The surface this nanobody covers is a patchwork of loops, strand and helix, rich in aromatic rings and prolines, on a DUF1801 domain-containing protein from Caulobacteraceae. Every structure and binding outcome here is computed, and none has been measured.

The target: MTDFAALRDALILRLRRAAPGMRTVGEGEGGVSLTSDWRSPLKPDAPMWFGGVRVGKAYVSYHLMPVYTHPALAAKISPALRRRMQGKSCFNFKAHDEALFDELEALTREGAALYGQPYPGG

The starting nanobody: QVQLQESGGGLVQPGGSLRLSCIASGRTSSIMEMGWFRQVPGKERTFVSGIFPEVGITYYVNSVKGRFTISRDRAKNTVYLQMNSLKPEDTAVYYCAASTFTSSLIYWGQGTQVTVSS

Predicted complex (target, then binder):
């Protein structure tokens, strides 16, 4: 339990400092969820989810929606970090990994900047 | 390009249930969001429910919260709309819609009629 709490907190720190403009829409022992001012074409009156950290039974997951919505960002994911992916936007960890967390933070910072653009293309 | 095909519409009594399906084809890997709109004759299409299939995040218009559930089968590129506790006011043509991360265009299906008769 305490290993996941520390792991959760380390990932939340990376997420928040890389994307300080995102708003918290959920927070607690299970993690954090962030939303953005970016709007999807289907529902332009609702903010688009940005990502978050979630404590699960077997791992702590780091969710980063920009890697799903922006293929050029996804293309930058290293093989080592890609081995931690589930789906197109979720990264699972059972232990701290400073190098992978550094990469996640960089991806998050770039993703946050992309969300500040008009509709993501190309 | 993305093509959408709805099914599952029909006639049902108030309080009844229907399940709509929408199968996506074409460049489905570019789909960012899928959802359902509905249209009553003489009115504009209105949003009902949406989902981001990769992450399972869902949205609903207030009038259907608690009664309608959107879900997906990622392997089949299909989204579903489970409609419970149907009311006459839910009578409409229901359209599947999709957006992609490559364009601002909304892709539409052909529509499927849902009629809730008293």
């Amino acid at each position: 339990m305490t290993d996941f709490a520390a792991l959760r907190d380390a990932l939340i720190l990376r997420l928040r400092r890389a994307a300080p403009g995102m708003r918290t829409v959920g927070e607690g022992e299970g993690g954090v969820s962030l939303t953005s001012d970016w709007r999807s074409p289907l529902k332009p009156d609702a903010p688009m989810w940005f990502g978050g950290v979630r404590v699960g039974k077997a791992y702590v997951s780091y969710h980063l929606m920009p890697v799903y919505t922006h293929p050029a960002l996804a293309a930058k994911i290293s093989p080592a970090l890609r081995r931690r992916m589930q789906g197109k936007s979720c990264f699972n960890f059972k232990a701290h990994d400073e190098a992978l967390f550094d990469e996640l933070e960089a991806l998050t910072r770039e993703g946050a900047a992309l969300y500040g653009q008009p509709y993501p293309g190309g | 390009q993305v093509q959408l095909q709805e099914s599952g519409g029909g006639l049902v009594q108030p309080g009844g249930s229907l399940r709509l399906s929408c199968i996506a084809s074409g460049r489905t890997s570019s789909i960012m969001e899928m959802g359902w709109f509905r249209q009553v004759p003489g009115k504009e299409r209105t949003f009902v429910s949406g989902i981001f299939p990769e992450v399972g995040i869902t949205y609903y218009v207030n009038s259907v919260k608690g009664r309608f559930t959107i879900s997906r089968d990622r392997a089949k590129n299909t989204v579903y709309l489970q409609m419970n506790s149907l009311k006459p006011e839910d009578t409409a043509v229901y359209y599947c819609a999709a957006s992609t991360f490559t364009s601002s265009l909304i892709y539409w299906g052909q529509g499927t009629q849902v009629t809730v008769s008293s």

Numbering runs sequentially along each chain, without an antibody scheme. At the start, the binder's CDR1 lies against the target's Tyr68 and the loop carrying Leu42, CDR2 covers Met48, Trp49 and Met65, and CDR3 reaches Pro41, Pro71 and Tyr119. Each variant edits the best binder so far, the working design, and is compared with it.

Would tyrosine in place of Thr102, with glycine in place of Ser103, impair recognition of the target? No, predicted recognition improves, and both CDR3 edits enter the working design. Threonine only grazes the target's Tyr119 and Pro120, whereas tyrosine rests on its Pro71, a favorable kind of ring pairing. That may outweigh the loss of position 103's backbone hydrogen bond to the target's Tyr119, though neither edit is tested alone.

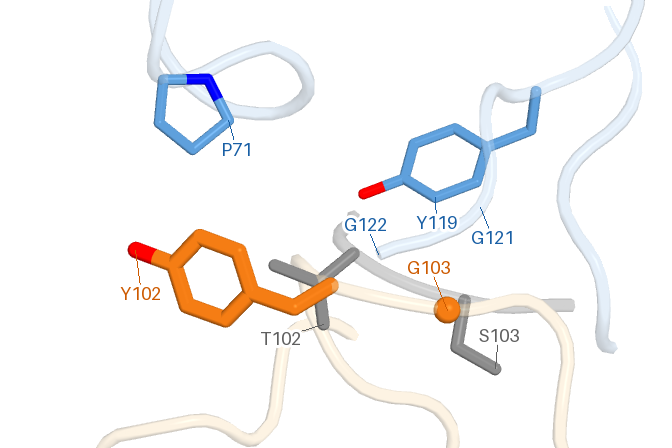
Tyr102 and Gly103 near Pro71 and Tyr119, with old side chains gray, new ones orange and target residues blue. Here and below, any dashes link polar atoms that lie close in one sampled model; the text goes by what most predictions agree on, which may be fewer bonds.

Should histidine in place of Met32, with leucine in place of Ser99, be avoided? Yes, predicted binding drops sharply. In CDR1, Met32 nestles among the target's Tyr68, Thr69 and Tyr119, while Ser99 in CDR3 meets its Pro41 and Leu42. The variant cannot be placed reliably, so a stiffer, polar ring at 32 and extra bulk at 99 are both suspects.

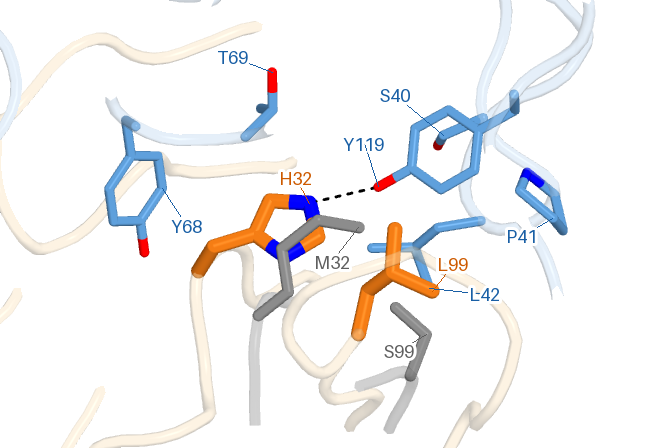
His32 and Leu99 with the target's Pro41, Leu42, Tyr68 and Tyr119.

Would a variant with isoleucine in place of Tyr102 and asparagine in place of Gly103 bind less well? Yes, it is predicted to. Neither new residue keeps steady contact with the target, so the ring pairing with its Pro71 disappears, and the binder's Val55 also leaves the target's Tyr68. A new hydrogen bond from the binder's Tyr59 to the backbone of the target's Trp49 apparently cannot compensate.

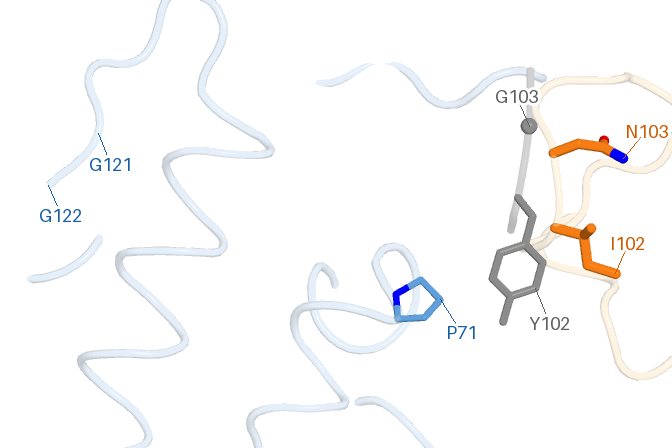
Ile102 and Asn103 with the target's Pro71, Gly121 and Gly122.

Does tryptophan in place of Met32, with isoleucine in place of Ala98, hurt recognition? Yes, severely, in the prediction. Ala98 in CDR3 only brushes the target's Leu42, and Met32 already occupies the space between its tyrosines. Both edits add bulk, so crowding is plausible, but no dependable arrangement emerges to confirm it.

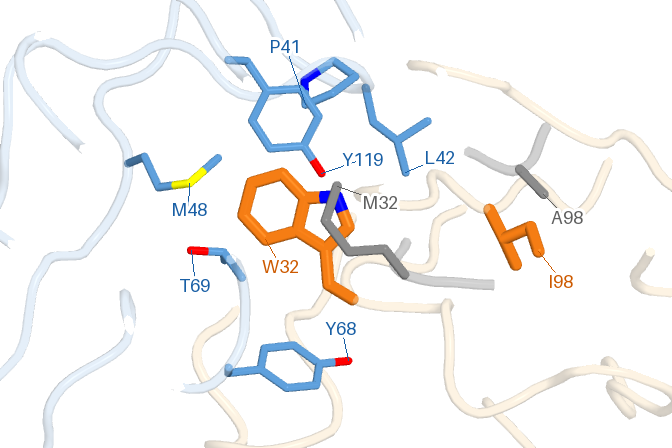
Trp32 and Ile98 with the target's Leu42, Tyr68 and Tyr119.

Is phenylalanine in place of Val55 an edit to avoid? Yes, predicted binding falls. This CDR2 valine leans on the target's Tyr68. A ring might seem a natural partner for tyrosine, but the variant's position becomes uncertain, suggesting that phenylalanine is too large here.

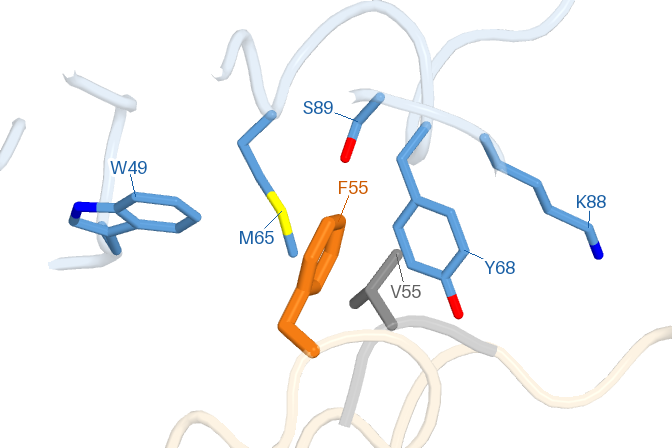
Phe55 with the target's Met65, Tyr68 and Lys88.

Would isoleucine in place of Met32 and tryptophan in place of Val55 give a weaker binder? Yes, a much weaker one is predicted. Both original residues touch the target's Tyr68, and the variant finds no convincing fit. Tryptophan may repeat the trouble with phenylalanine, while branched isoleucine may lack methionine's reach and flexibility.

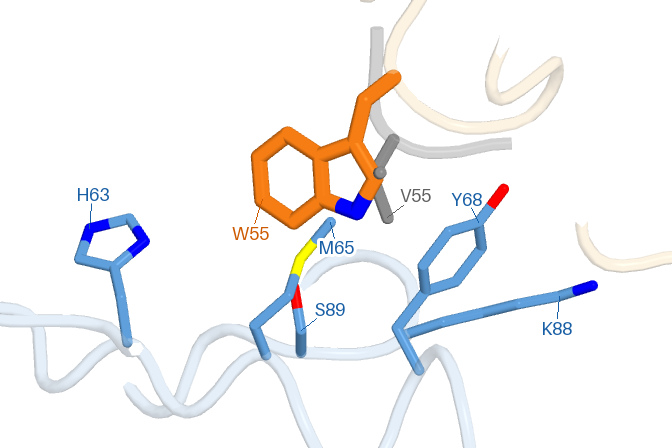
Trp55 with the target's Met65, Tyr68 and Lys88.

Would tyrosine in place of Phe52, with serine in place of Gly103, impair recognition? No, predicted recognition holds about steady, and the working design stays as it is. Either ring at 52, in CDR2, covers the target's Met48, Met65 and Tyr68, and serine, like glycine, only skims the target. The binder's Tyr102 gains hydrogen bonds to the target's Ala72 and Tyr119, so a gain could be masking a cost.

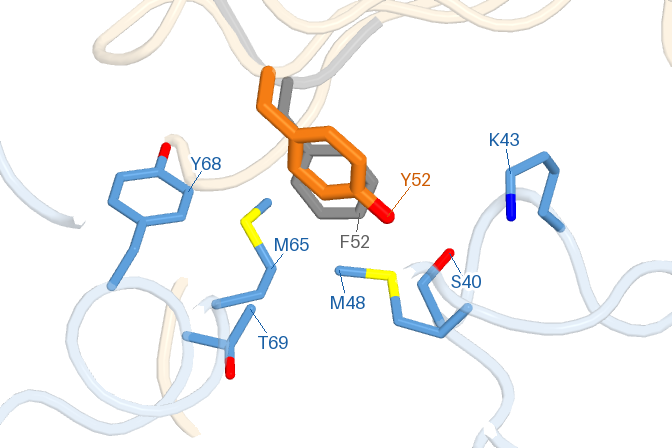
Tyr52 with the target's Met48, Met65 and Tyr68.

Should we steer clear of phenylalanine in place of Glu33 with glutamine in place of Gly103? Yes, predicted binding falls steeply. Glu33 in CDR1 hydrogen bonds to the target's Ser40 and lies along its Leu42, while Gly103 hardly engages. Phenylalanine cannot make that bond, a likely cause, but the variant has no trustworthy placement and glutamine may contribute.

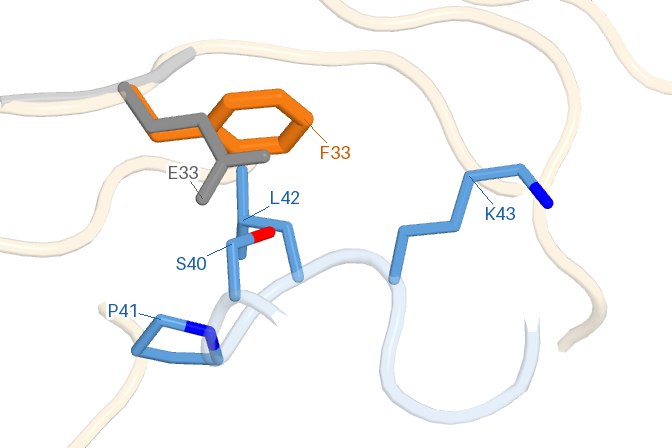
Phe33, laid onto the earlier design's pose, with the target's Ser40 and Leu42.

Would the variant with serine in place of Val55 bind less well? Yes, according to the prediction. Serine keeps only a faint touch on the target's Tyr68, although the binder's Phe47 gains contact with the target's Leu42. With both a larger ring and a smaller polar group faring worse, position 55 seems to suit a compact hydrophobic side chain.

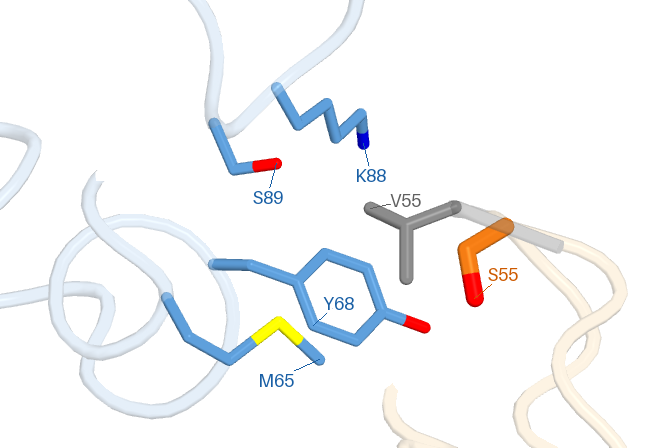
Ser55 with the target's Met65, Tyr68 and Lys88.

Does glycine in place of Glu54 impair recognition? No, predicted recognition improves greatly, and the edit joins the working design. Glutamate lies against the target's Tyr68, whereas glycine hydrogen bonds to it through the backbone. Shedding the side chain probably lets CDR2 settle closer or bend more comfortably. The gain comes even though the binder's Arg74 now sits near the target's Lys88, another positive charge.

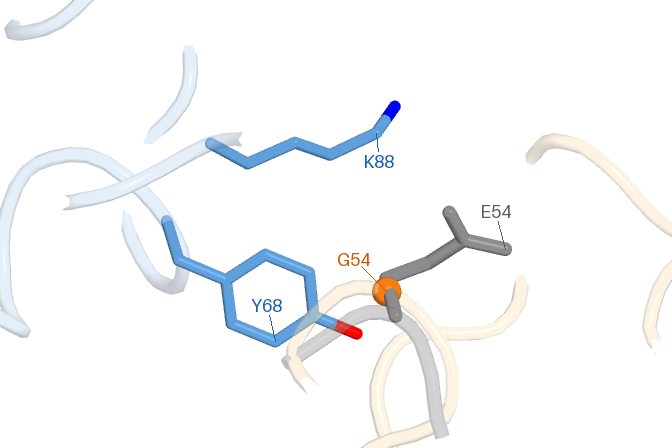
Gly54 with the target's Tyr68 and Lys88.

Should leucine in place of Gly103, with lysine in place of Ser104, be avoided? Yes, predicted binding declines. Both original CDR3 residues skim the target around Tyr119. Leucine still makes only glancing contact, while lysine now lies against that tyrosine. The contacts do not explain the decline.

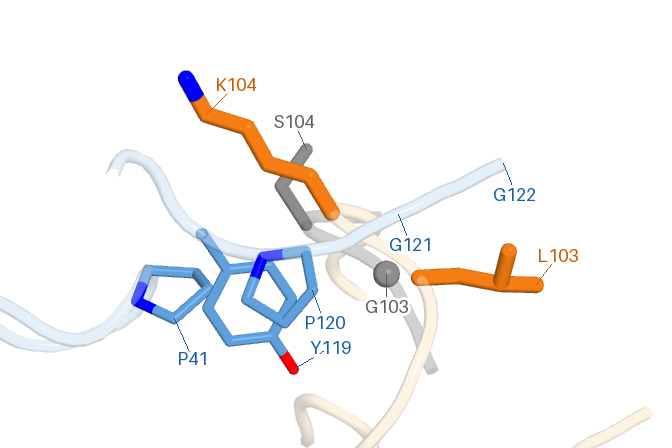
Leu103 and Lys104 with the target's Tyr119, Pro120 and Gly121.

Would aspartate in place of Leu105 and valine in place of Ile106 make the binder weaker? No, it is predicted to bind better, and both CDR3 edits are carried forward. Position 105 has no steady target contact before or after, and valine keeps the target's Leu42 while releasing its Pro41. Elsewhere, the binder's Met32 reaches Pro41, its Phe47 meets Pro44, and its Tyr102 hydrogen bonds to the backbone of Ala72, though its Tyr59 leaves Lys43. The benefit may come from this resettling, and cannot be assigned to either edit.

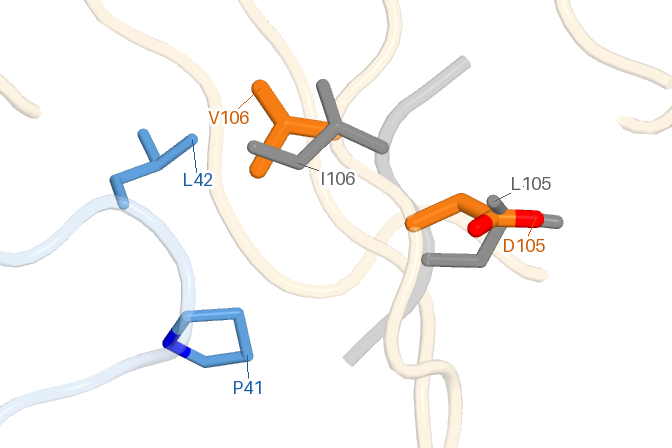
Asp105 and Val106 with the target's Pro41 and Leu42.

Would valine in place of Met32, with isoleucine in place of Gly54, harm recognition? Yes, the predicted harm is large. Both original residues hydrogen bond to the target's Tyr68 through their backbones, and the variant cannot be positioned with confidence. Valine shortens a well-surrounded side chain, and isoleucine adds bulk where removing it helped, so either could be responsible.

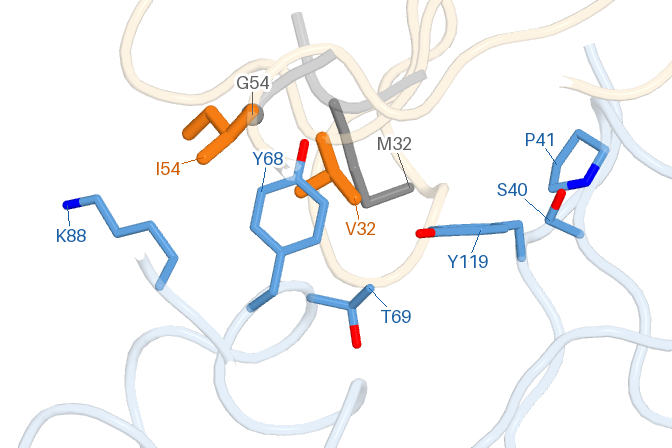
Val32 and Ile54 with the target's Pro41, Tyr68 and Tyr119.

Is glutamine in place of Met32 best avoided? Yes, predicted binding drops a long way. Glutamine keeps the backbone bond to the target's Tyr68 and adds hydrogen bonds to its Tyr119 and the backbone of its Thr69. But methionine's snug packing is gone, as are the bonds from the binder's Tyr102 to the target's Ala72 and Tyr119. Since glutamine is similar in length, this pocket appears to value hydrophobic contact over extra hydrogen bonds.

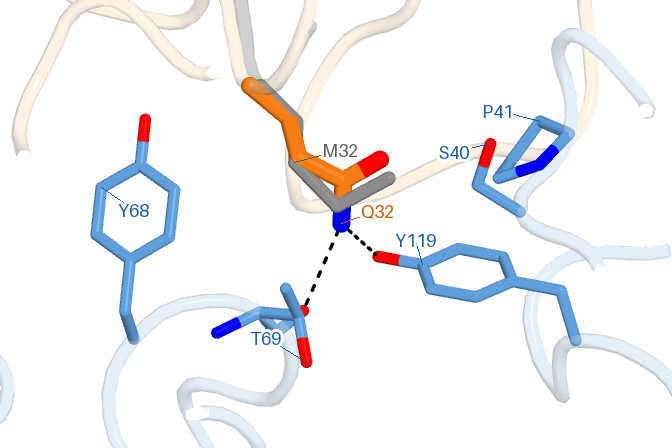
Gln32 with the target's Tyr68, Thr69 and Tyr119.

Would a variant with phenylalanine in place of Tyr59 and leucine in place of Ser104 bind less well? Yes, far less well in the prediction. The ring at 59, in CDR2, keeps the target's Met48 and adds its Lys43, while position 104 remains marginal. The binder's Phe47 trades the target's Pro44 for Lys43. That hints at a shift along this loop, but hardly explains so large a loss.

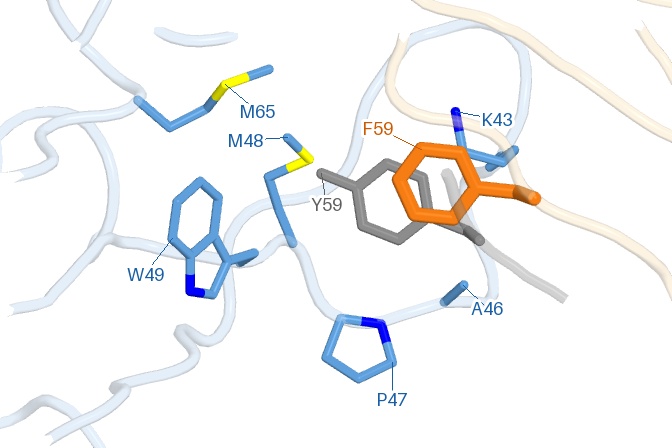
Phe59 with the target's Lys43, Met48 and Trp49.

Does tyrosine in place of Phe52, this time alone, impair recognition? Yes, predicted recognition suffers badly. The ring keeps the target's Met48, Met65 and Tyr68 but loses its Thr69. Despite new contacts with the target's Lys43 and Tyr119, the binder's Met32, Phe47 and Tyr59 part from Pro41, Pro44 and Met48, respectively. The same edit was tolerated alongside Ser103 in an earlier design, so the hydroxyl's cost seems to depend on context, perhaps on how closely CDR2 now sits.

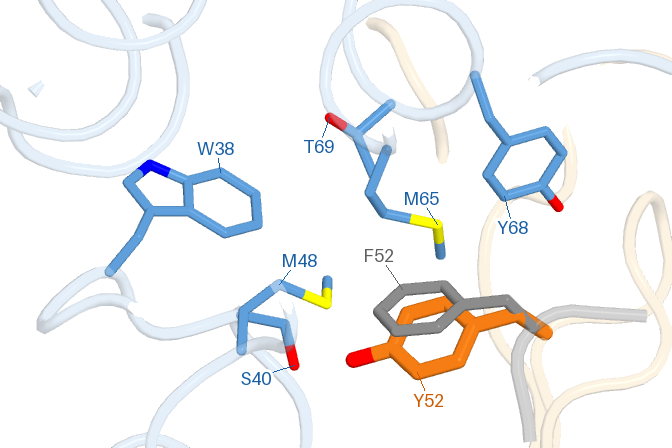
Tyr52 with the target's Met48, Met65, Tyr68 and Thr69.

Should proline in place of Gly54 be avoided? Yes, predicted binding falls sharply. Proline touches the target's Tyr68 but loses the backbone hydrogen bond, and the binder's Met32 and Tyr102 slip off the target's Pro41 and Pro71. Proline is rigid and has no backbone NH to donate, either of which could undo what glycine allows.

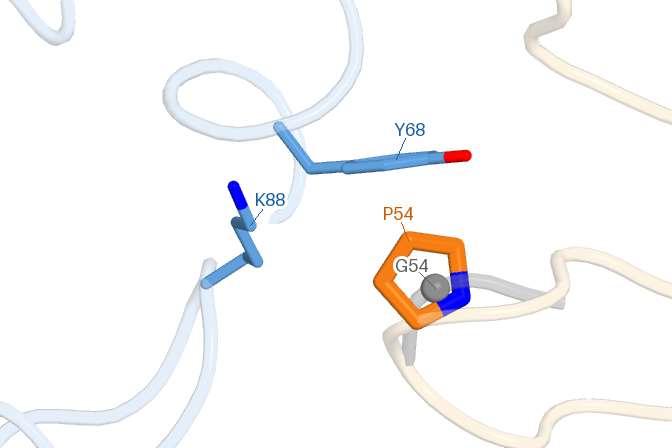
Pro54 with the target's Tyr68 and Lys88.

Would threonine in place of Ser99 give a weaker binder? Yes, a much weaker one is expected. Threonine keeps the target's Pro41 and adds its Leu42, but the binder's Met32 loses Pro41, and its Tyr102 loses the bonds to Ala72 and Tyr119. One extra methyl group may be enough to nudge neighboring loops out of place.

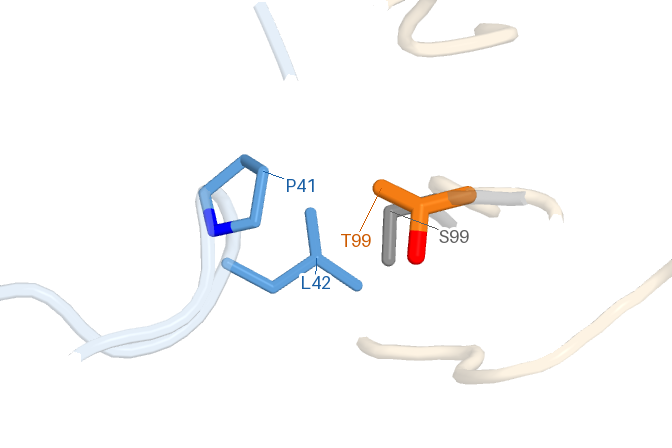
Thr99 with the target's Pro41 and Leu42.

The best design overall carries Gly54, Tyr102, Gly103, Asp105 and Val106. It is predicted to bind far better than the start, with a confidently modelled interface.

The final nanobody: QVQLQESGGGLVQPGGSLRLSCIASGRTSSIMEMGWFRQVPGKERTFVSGIFPGVGITYYVNSVKGRFTISRDRAKNTVYLQMNSLKPEDTAVYYCAASTFYGSDVYWGQGTQVTVSS

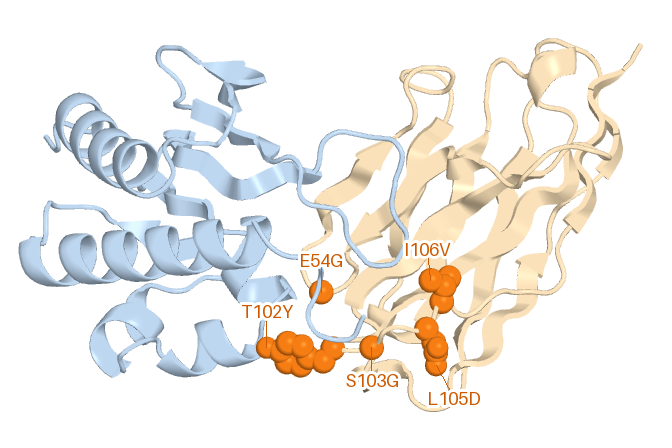
The final complex, with the target pale blue, the binder pale orange and side chains that differ from the start as orange spheres.

The predictions favor a binder that closely surrounds the target's Tyr68. That means flexible, hydrophobic methionine at 32, phenylalanine at 52, glycine at 54 for its backbone hydrogen bond, and compact valine at 55. Along the target's Ser40 to Leu42, they favor a small serine at 99 and, on evidence from paired edits only, hydrogen-bonding glutamate at 33 and valine at 106 beside Asp105. Tyrosine at 102, also tested only in pairs, suits the target's Pro71 and Ala72, with small residues following at 103 and 104.

They disfavor polar replacements at 32 and 55, large rings at 55, proline at 54, and even slight added bulk at 99. A new contact often comes with losses elsewhere, so the modelled fit of the whole interface is the better guide.